The target was an STI1 domain-containing protein from unclassified Candidatus Omnitrophota, possibly just one domain of it.

Target sequence: MFGPMKDVMSQFQMVQRLMHNENFKAFIAHPKVQALFHDPEFKEVAKTKDFSKIMAHPKFANLTRDPEVASLMAKINPQDLMGK

Starting antibody Fv, with heavy (HC) and light (LC) chains each numbered sequentially: VH: QVQLVQSGGEVKKPGASVKVSCKASGYTFDNYAISWVRQAPGQGLEWMGWIASDQINYKYAQKVQGRVSMTIDTHTSTANMELRSLRSDDTAVYYCAKISFDLLEFLLGDDMDVWGQGTTVTVSS VL: DVVMTQSPLSLPVTLGQPASISCRSSQSLLEGDPFKFLSWFQQRPGQSPRRLIYKVKYRASGVPDRFSGSGSGTDFTLKISRVEAEDVGVYYCMQSDLLTPTFGGGTKVEIK

Folding the sequences together gives this model.
């Protein structure tokens, strides 16, 4: 039963899984994605861990319209991000 | 603000064991690791190992493997490092450092951002 | 095994002048792997290490803007634009690969 094990996966196990995911790594390594993650304003919003605020942030929304970033995002299996 | 407060200094004889504690005070995140780093007199920083707060994942440096044990008590927010079969070259200041590994904070670069004050361990005959 | 080599081992500097510290990795740190980190730490005399720079070039909270980091691949640099008396201490680079760090040997900065 793989579904219940996904529900109990630790953050450490998720980080380990994602660091071996080439599509995820390509997305994170993109210069515009790196710039967003280290933008002081975005970092403060991200630390709240409010997913709705993070996804709605204007700089994140603008990033997702970049053709290269959008292409990289399209290659990522959403379940890999959720750890489910 | 998170602080790491370590146990007091110790003097030990060769062959004995030492246990150094590291207590987190203030707010702590659920997903963290405690890394242990030592520094012999006049020398650089030497990594000894880390243990995750899930108490399942850990890694010890090859140089101390077999002599070291690391634990975390999440109820008391206290990490412990025990080094056995002490030798004179284990004389050092021992530091604990906190690492967040919540995915978002890890990607934001929060690695070893909080250090304990250090615990001096002296091994002499 | 990754080896981090710092130079110089000792760096006497004049107050108000720039200083530059080099760190070289035996393996490339940024060959498309964003989970490998390079950081710089300062250890003032008698104190615990303090993080200055993370992910090559980002200043940690509370670090003065006279500190900057740069580099890619195997070669990394920490710069102090104008050295102050409080900058005396030992500086370490560190590469981290999923929580497992490798430290450089350190560079001692002292006022001449």
């Amino acid at each position: 039963m793989f579904g219940p094990m996904k529900d109990v996966m630790s953050q450490f196990q998720m980080v380990q899984r994602l660091m071996h995911n080439e599509n995820f790594k390509a997305f994170i390594a993109h210069p515009k994605v790196q710039a967003l993650f280290h933008d002081p304003e975005f970092k403060e919003v991200a630390k709240t861990k409010d997913f709705s605020k993070i996804m709605a942030h204007p700089k994140f929304a603008n990033l997702t319209r970049d053709p290269e970033v959008a292409s990289l995002m399209a290659k990522i299996n959403p379940q890999d991000l959720m750890g489910k | 603000q998170v602080q790491l407060v370590q146990s007091g200094g110790e003097v030990k004889k060769p062959g004995a064991s030492v246990k150094v504690s590291c207590k987190a005070s203030g707010y702590t995140f659920d997903n963290y690791a405690i890394s242990w780093v030592r520094q012999a007199p006049g020398q650089g920083l030497e990594w000894m190992g880390w243990i995750a707060s899930d108490q399942i994942n850990y890694k010890y440096a090859q140089k101390v493997q077999g002599r070291v044990s690391m634990t975390i008590d999440t109820h008391t927010s206290t990490a412990n490092m025990e080094l056995r079969s002490l030798r004179s070259d284990d004389t050092a200041v021992y530091y604990c450092a906190k690492i967040s590994f919540d995915l978002l904070e890890f990607l934001l670069g929060d690695d070893m951002d909080v250090w304990g004050q250090g615990t001096t361990v002296t091994v002499s005959s | 095994d990754v080896v981090m080599t710092q130079s110089p081992l000792s760096l006497p500097v004049t107050l108000g002048q720039p200083a530059s510290i080099s760190c070289r990795s035996s393996q490339s740190l940024l060959e498309g792997d964003p989970f490998k980190f390079l950081s710089w730490f300062q250890q003032r005399p008698g104190q615990s290490p303090r993080r200055l720079i993370y992910k090559v070039k980002y200043r940690a909270s509370g670090v003065p803007d006279r500190f900057s980091g740069s580099g890619s691949g195997t070669d990394f640099t920490l710069k102090i634009s104008r050295v102050e008396a409080e900058d005396v201490g030992v500086y370490y680079c560190m590469q981290s690969d999923l929580l497992t760090p490798t430290f450089g040997g350190g560079t001692k900065v002292e006022i001449k």

All structures and binding effects here came from computation, not measurement.

The first candidate, HC L107->F + LC D33->N, was disfavored by the calculation. HC L107 had packed against target I28 and F37, and LC D33 had formed a salt bridge with target K25. Added bulk or lost charge could have hurt, but no reliable pose emerged to say which.

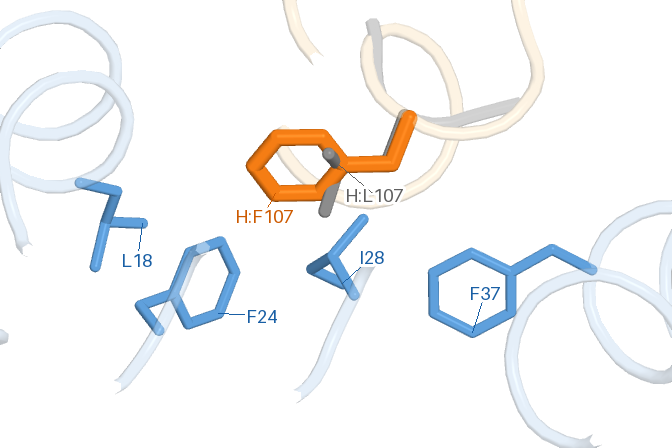
HC L107->F near target L18, F24, I28 and F37, with the old side chain gray, the new one orange and target residues blue. Only one of the repeated predictions is pictured each time, with dashes for its possible hydrogen bonds; some don't hold up in repeat predictions, and the text doesn't count them.

HC W50->I + LC F35->R + LC Y58->T was strongly disfavored. The original aromatics had met target F12, a hydrophobic patch around V15, L18, M19 and F24, and H38, respectively. Arginine would plausibly suit that patch poorly, though the candidate's placement was uncertain.

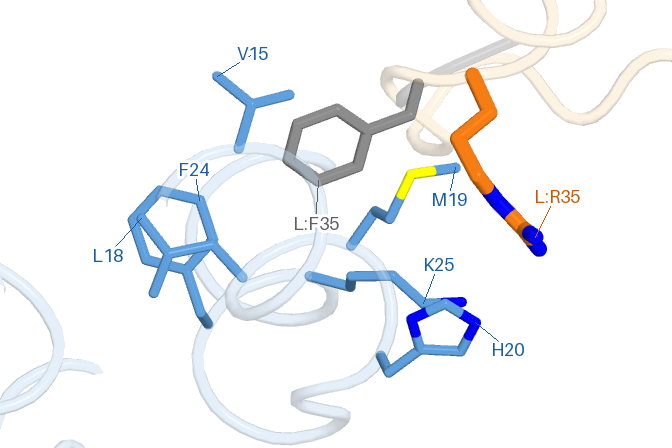
LC F35->R, laid onto the earlier pose, near target V15, L18, M19 and F24.

The calculation disfavored HC D102->S + HC L103->F. The aspartate had paired with target K49, while the leucine lay against target V15 and L18, its backbone hydrogen-bonded to Q11. Without a dependable pose, the cause stayed open.

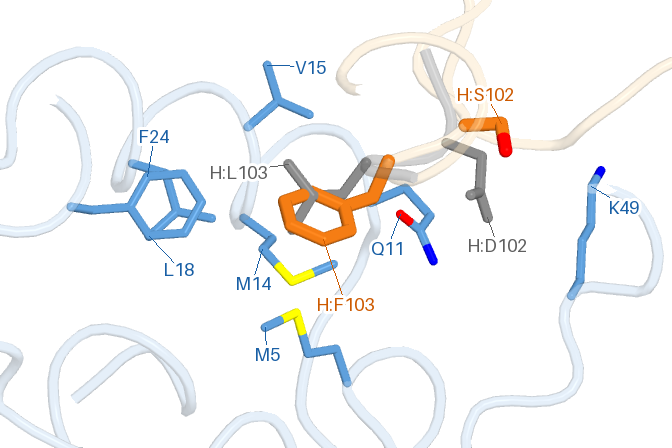
HC L103->F + HC D102->S near target Q11, V15, L18 and K49.

HC E105->D + LC L99->Y was favored and became the template, the design on which later substitutions were made. The shorter acid kept the salt bridge to target K49, and tyrosine still packed on target F12, perhaps benefiting from ring against ring. HC L104 also gained contact with target K49, and HC L108 with target A46.

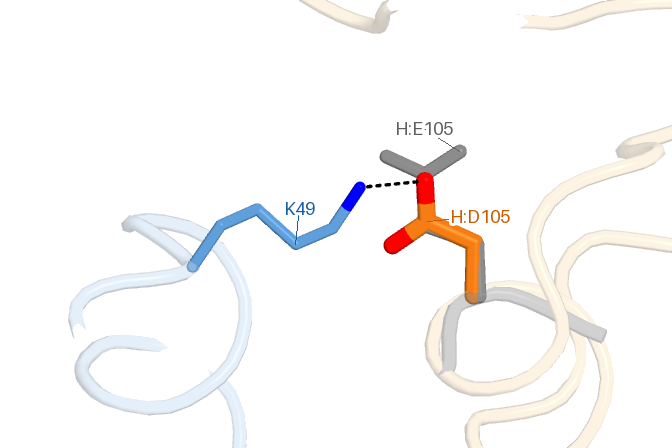
HC E105->D beside target K49.

HC F29->I + LC D33->T + LC Y58->R was heavily disfavored and could not be placed with confidence. The replaced residues had contacted target K49, K25 and H38, respectively. As in the first candidate, the acid facing K25 was gone, though never as the only change.

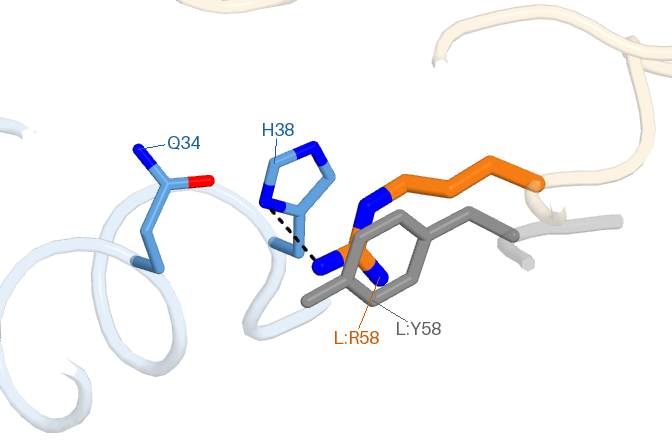
LC Y58->R near target Q34 and H38.

Next came HC L108->F + LC L98->F, which the calculation disfavored. LC F98 added target V15 to its M19 contact. HC F108, however, held only target F37, losing leucine's packing on K43 and A46 and its backbone hydrogen bond to K43. The ring may have fitted that site badly.

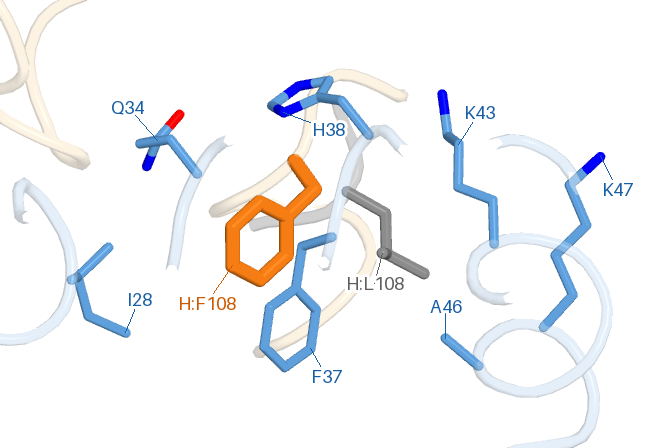
HC L108->F near target F37, K43 and A46.

HC N31->S + HC F101->V + HC L104->I was favored, and all three entered the template. Serine gave up packing on target Q11 and only grazed K6 and V8. Valine retained target F12, isoleucine retained A46 and K49, and HC I56 newly reached target M9. Smaller side chains may have allowed closer seating, but none was tested alone.

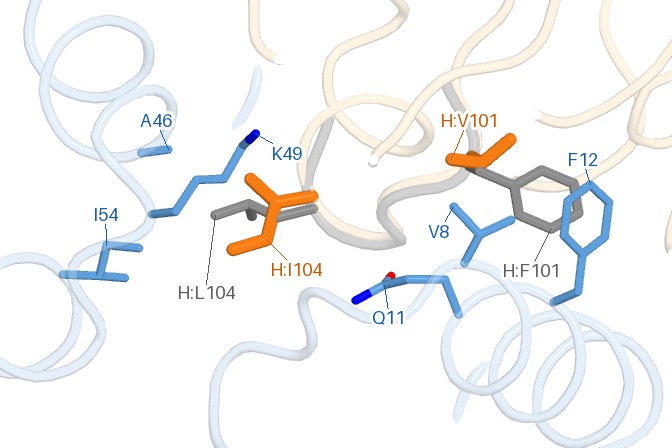
HC L104->I + HC F101->V near target F12, A46 and K49.

The calculation was indifferent to HC S31->D + HC L107->I + LC G32->Q, so the template stood. Isoleucine covered target I28 and F37 as leucine had, HC D31 made no lasting contact, and LC Q32 only brushed target K25 and A29. Elsewhere, new hydrogen bonds to target K49 and Q34 may have offset lost packing on M14 and A46.

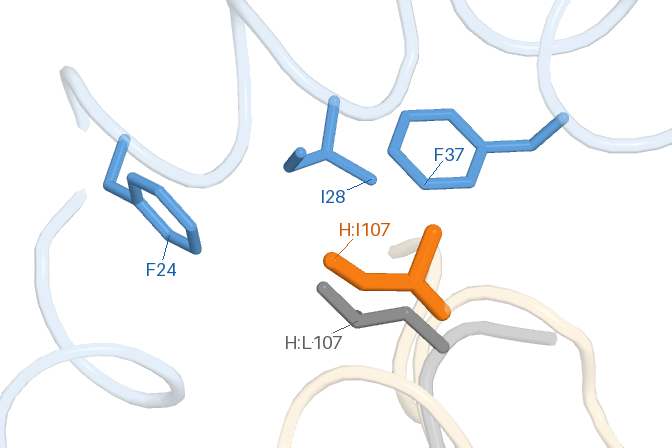
HC L107->I near target F24, I28 and F37.

HC L103->A + LC P34->Y was disfavored. Alanine scarcely reached target M14, V15 and L18, where leucine had packed, and the backbone hydrogen bond to Q11 disappeared. Tyrosine kept target I28 but lost K25, as did neighboring LC D33. An underfilled hydrophobic patch and a broken salt bridge were both plausible causes.

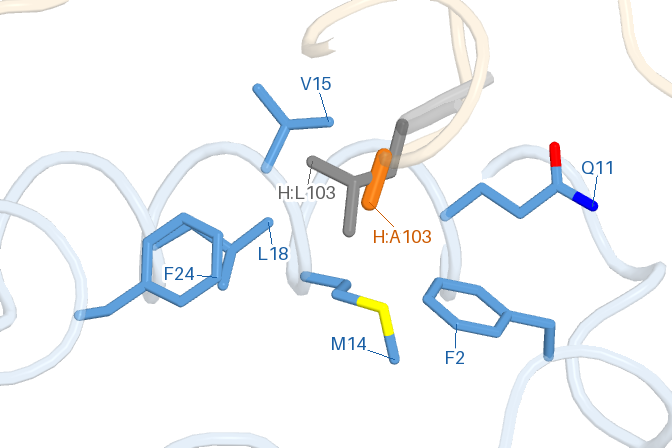
HC L103->A near target Q11, M14, V15 and L18.

HC S31->N + HC D54->S came out about level and was not kept. Asparagine lost serine's faint contacts, while HC S54 retained target V8 and added M9. The acid at HC 54 therefore seemed dispensable.

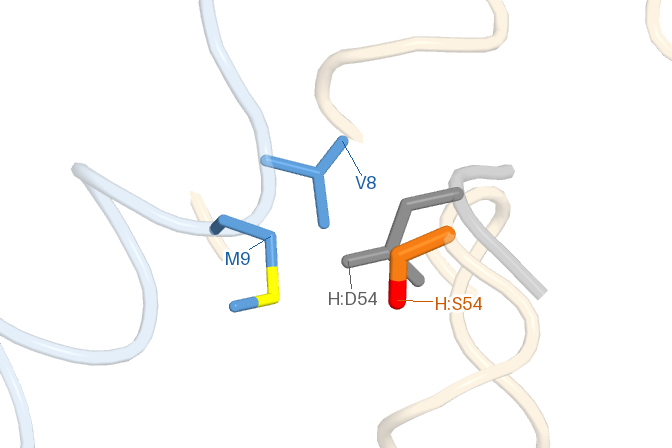
HC D54->S beside target V8 and M9.

The calculation strongly disfavored HC L103->E + LC G32->A + LC F35->V. Glutamate merely skimmed the target's M14 and L18, valine retained only M19 from phenylalanine's broad footprint, and alanine made no steady contact. Putting a charge beside this nonpolar surface while removing a ring from it probably explained the drop.

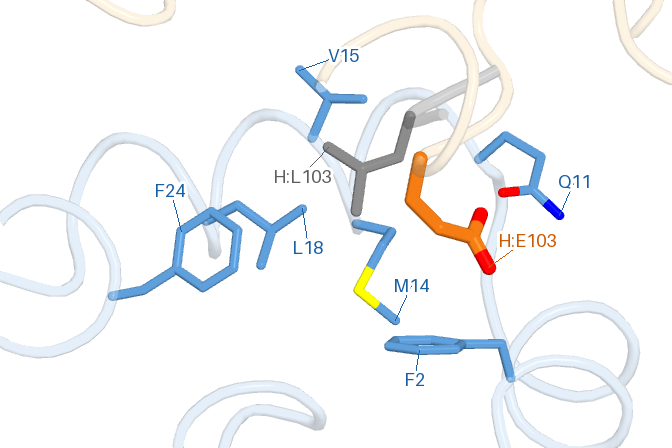
HC L103->E near target Q11, M14, V15 and L18.

HC A52->L + HC S100->P was favored, giving a new template. Leucine kept alanine's contact with target F12 and extended to V8. HC 100 had no steady contact before or after, so proline may have helped by stiffening CDR-H3. The gain came although HC W50 left target F12 and HC L103 lost its backbone hydrogen bond to Q11.

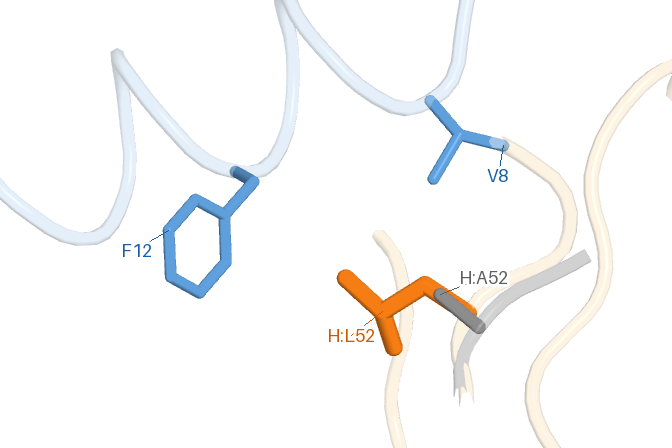
HC A52->L beside target V8 and F12.

HC D30->T + HC D102->N was essentially neutral and was set aside. HC 30 exchanged a glancing contact with target K6 for one with V8. Asparagine traded the salt bridge to target K49 for a hydrogen bond to Q11, suggesting that this charge was replaceable.

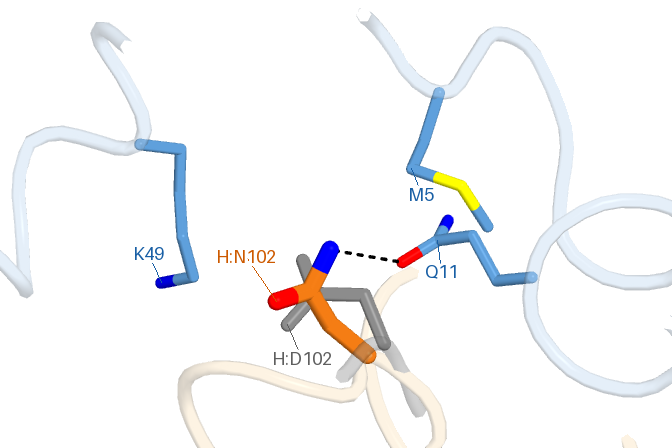
HC D102->N near target Q11 and K49.

Neither favored nor disfavored, HC F29->P + LC Y58->H also left the template in place. Proline lost phenylalanine's packing on target K49. Histidine kept tyrosine's contact with target H38 and added a hydrogen bond to it, possibly compensating.

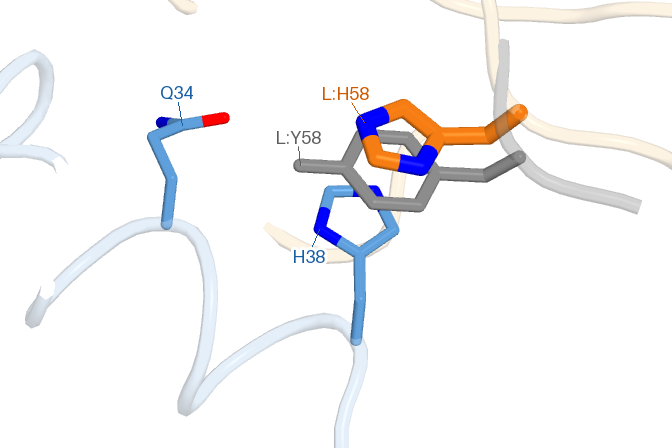
LC Y58->H near target Q34 and H38.

HC L103->H + LC Y58->H was sharply disfavored, with no trustworthy pose. The leucine had rested on target M14, L18 and F24, and the tyrosine on H38. Since LC Y58->H had just been tolerated in another pairing, the likelier cause was the polar ring at HC 103, facing a hydrophobic surface.

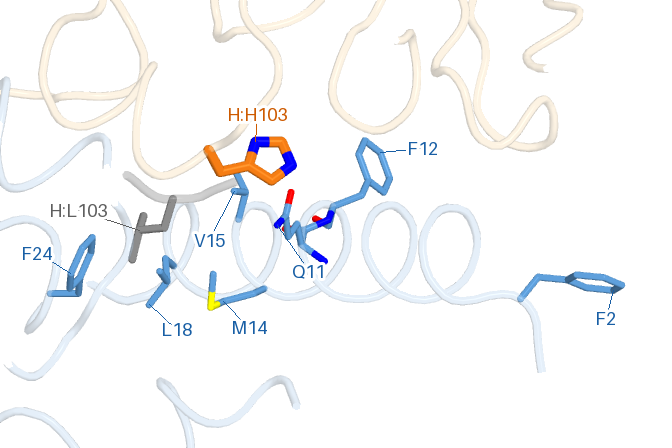
HC L103->H near target M14, V15, L18 and F24.

HC D30->T + HC A33->G + HC Q55->G made little difference to the calculation and was not adopted. None of these positions touched the target more than lightly, before or after. Elsewhere, HC W50 and V101 gained packing on target F12, while HC D102 lost its salt bridge to target K49.

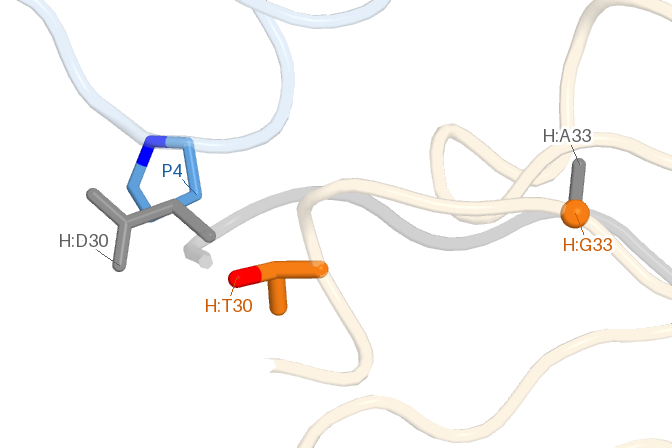
HC D30->T + HC A33->G near target P4, with the old binder laid onto the new pose.

HC L52->P + HC F106->W was disfavored. Proline lost leucine's hold on target V8 and F12, and tryptophan, despite its size, lost phenylalanine's contact with V15. LC Y99 also shifted from target F12 to M19. Either substitution could have disturbed this hydrophobic stretch.

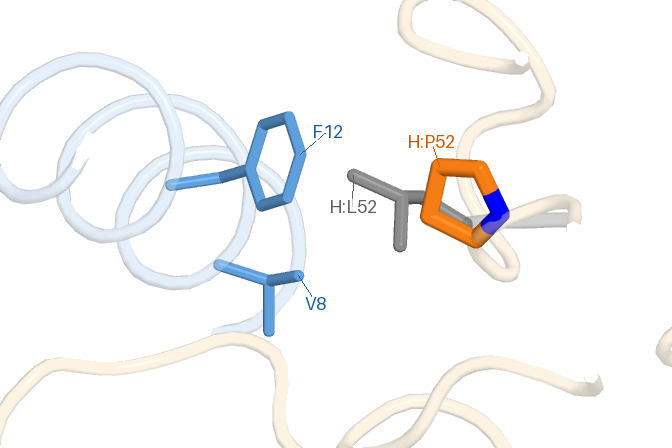
HC L52->P near target V8 and F12.

The best design thus carried HC N31->S + HC A52->L + HC S100->P + HC F101->V + HC L104->I + HC E105->D + LC L99->Y. The calculation favored it strongly over the start, with moderate confidence in its predicted interface.

Final sequence: VH: QVQLVQSGGEVKKPGASVKVSCKASGYTFDSYAISWVRQAPGQGLEWMGWILSDQINYKYAQKVQGRVSMTIDTHTSTANMELRSLRSDDTAVYYCAKIPVDLIDFLLGDDMDVWGQGTTVTVSS VL: DVVMTQSPLSLPVTLGQPASISCRSSQSLLEGDPFKFLSWFQQRPGQSPRRLIYKVKYRASGVPDRFSGSGSGTDFTLKISRVEAEDVGVYYCMQSDLYTPTFGGGTKVEIK

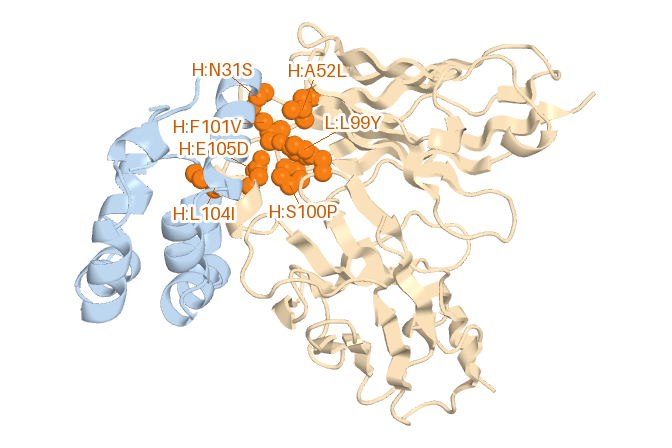
The final complex, target pale blue and binder pale orange, with side chains that differ from the start as orange spheres.

Overall, the predictions favored well-fitted hydrophobic side chains against the target's helices, though grouped substitutions left individual contributions uncertain. At the center, leucine at HC 103 and phenylalanines at HC 106 and LC 35 covered target M14, V15, L18, M19 and F24. Leucine at HC 52 covered target V8 and F12, with tyrosine at LC 99 also on F12. Leucine or isoleucine suited HC 107, against target I28 and F37, and HC 104, against A46 and K49, while leucine suited HC 108, near K43.

Around this core, the favored designs kept acids facing target lysines: LC D33 at K25, and HC D105 and D102 at K49, although HC 102 tolerated asparagine. Tyrosine or histidine at LC 58 served target H38.

The predictions argued against shrinking, enlarging or adding polarity to HC L103, replacing LC F35 with a small or charged residue, and removing the acid at LC 33. Candidates with bulkier rings at HC 106, 107 or 108, or proline at HC 52, were likewise disfavored.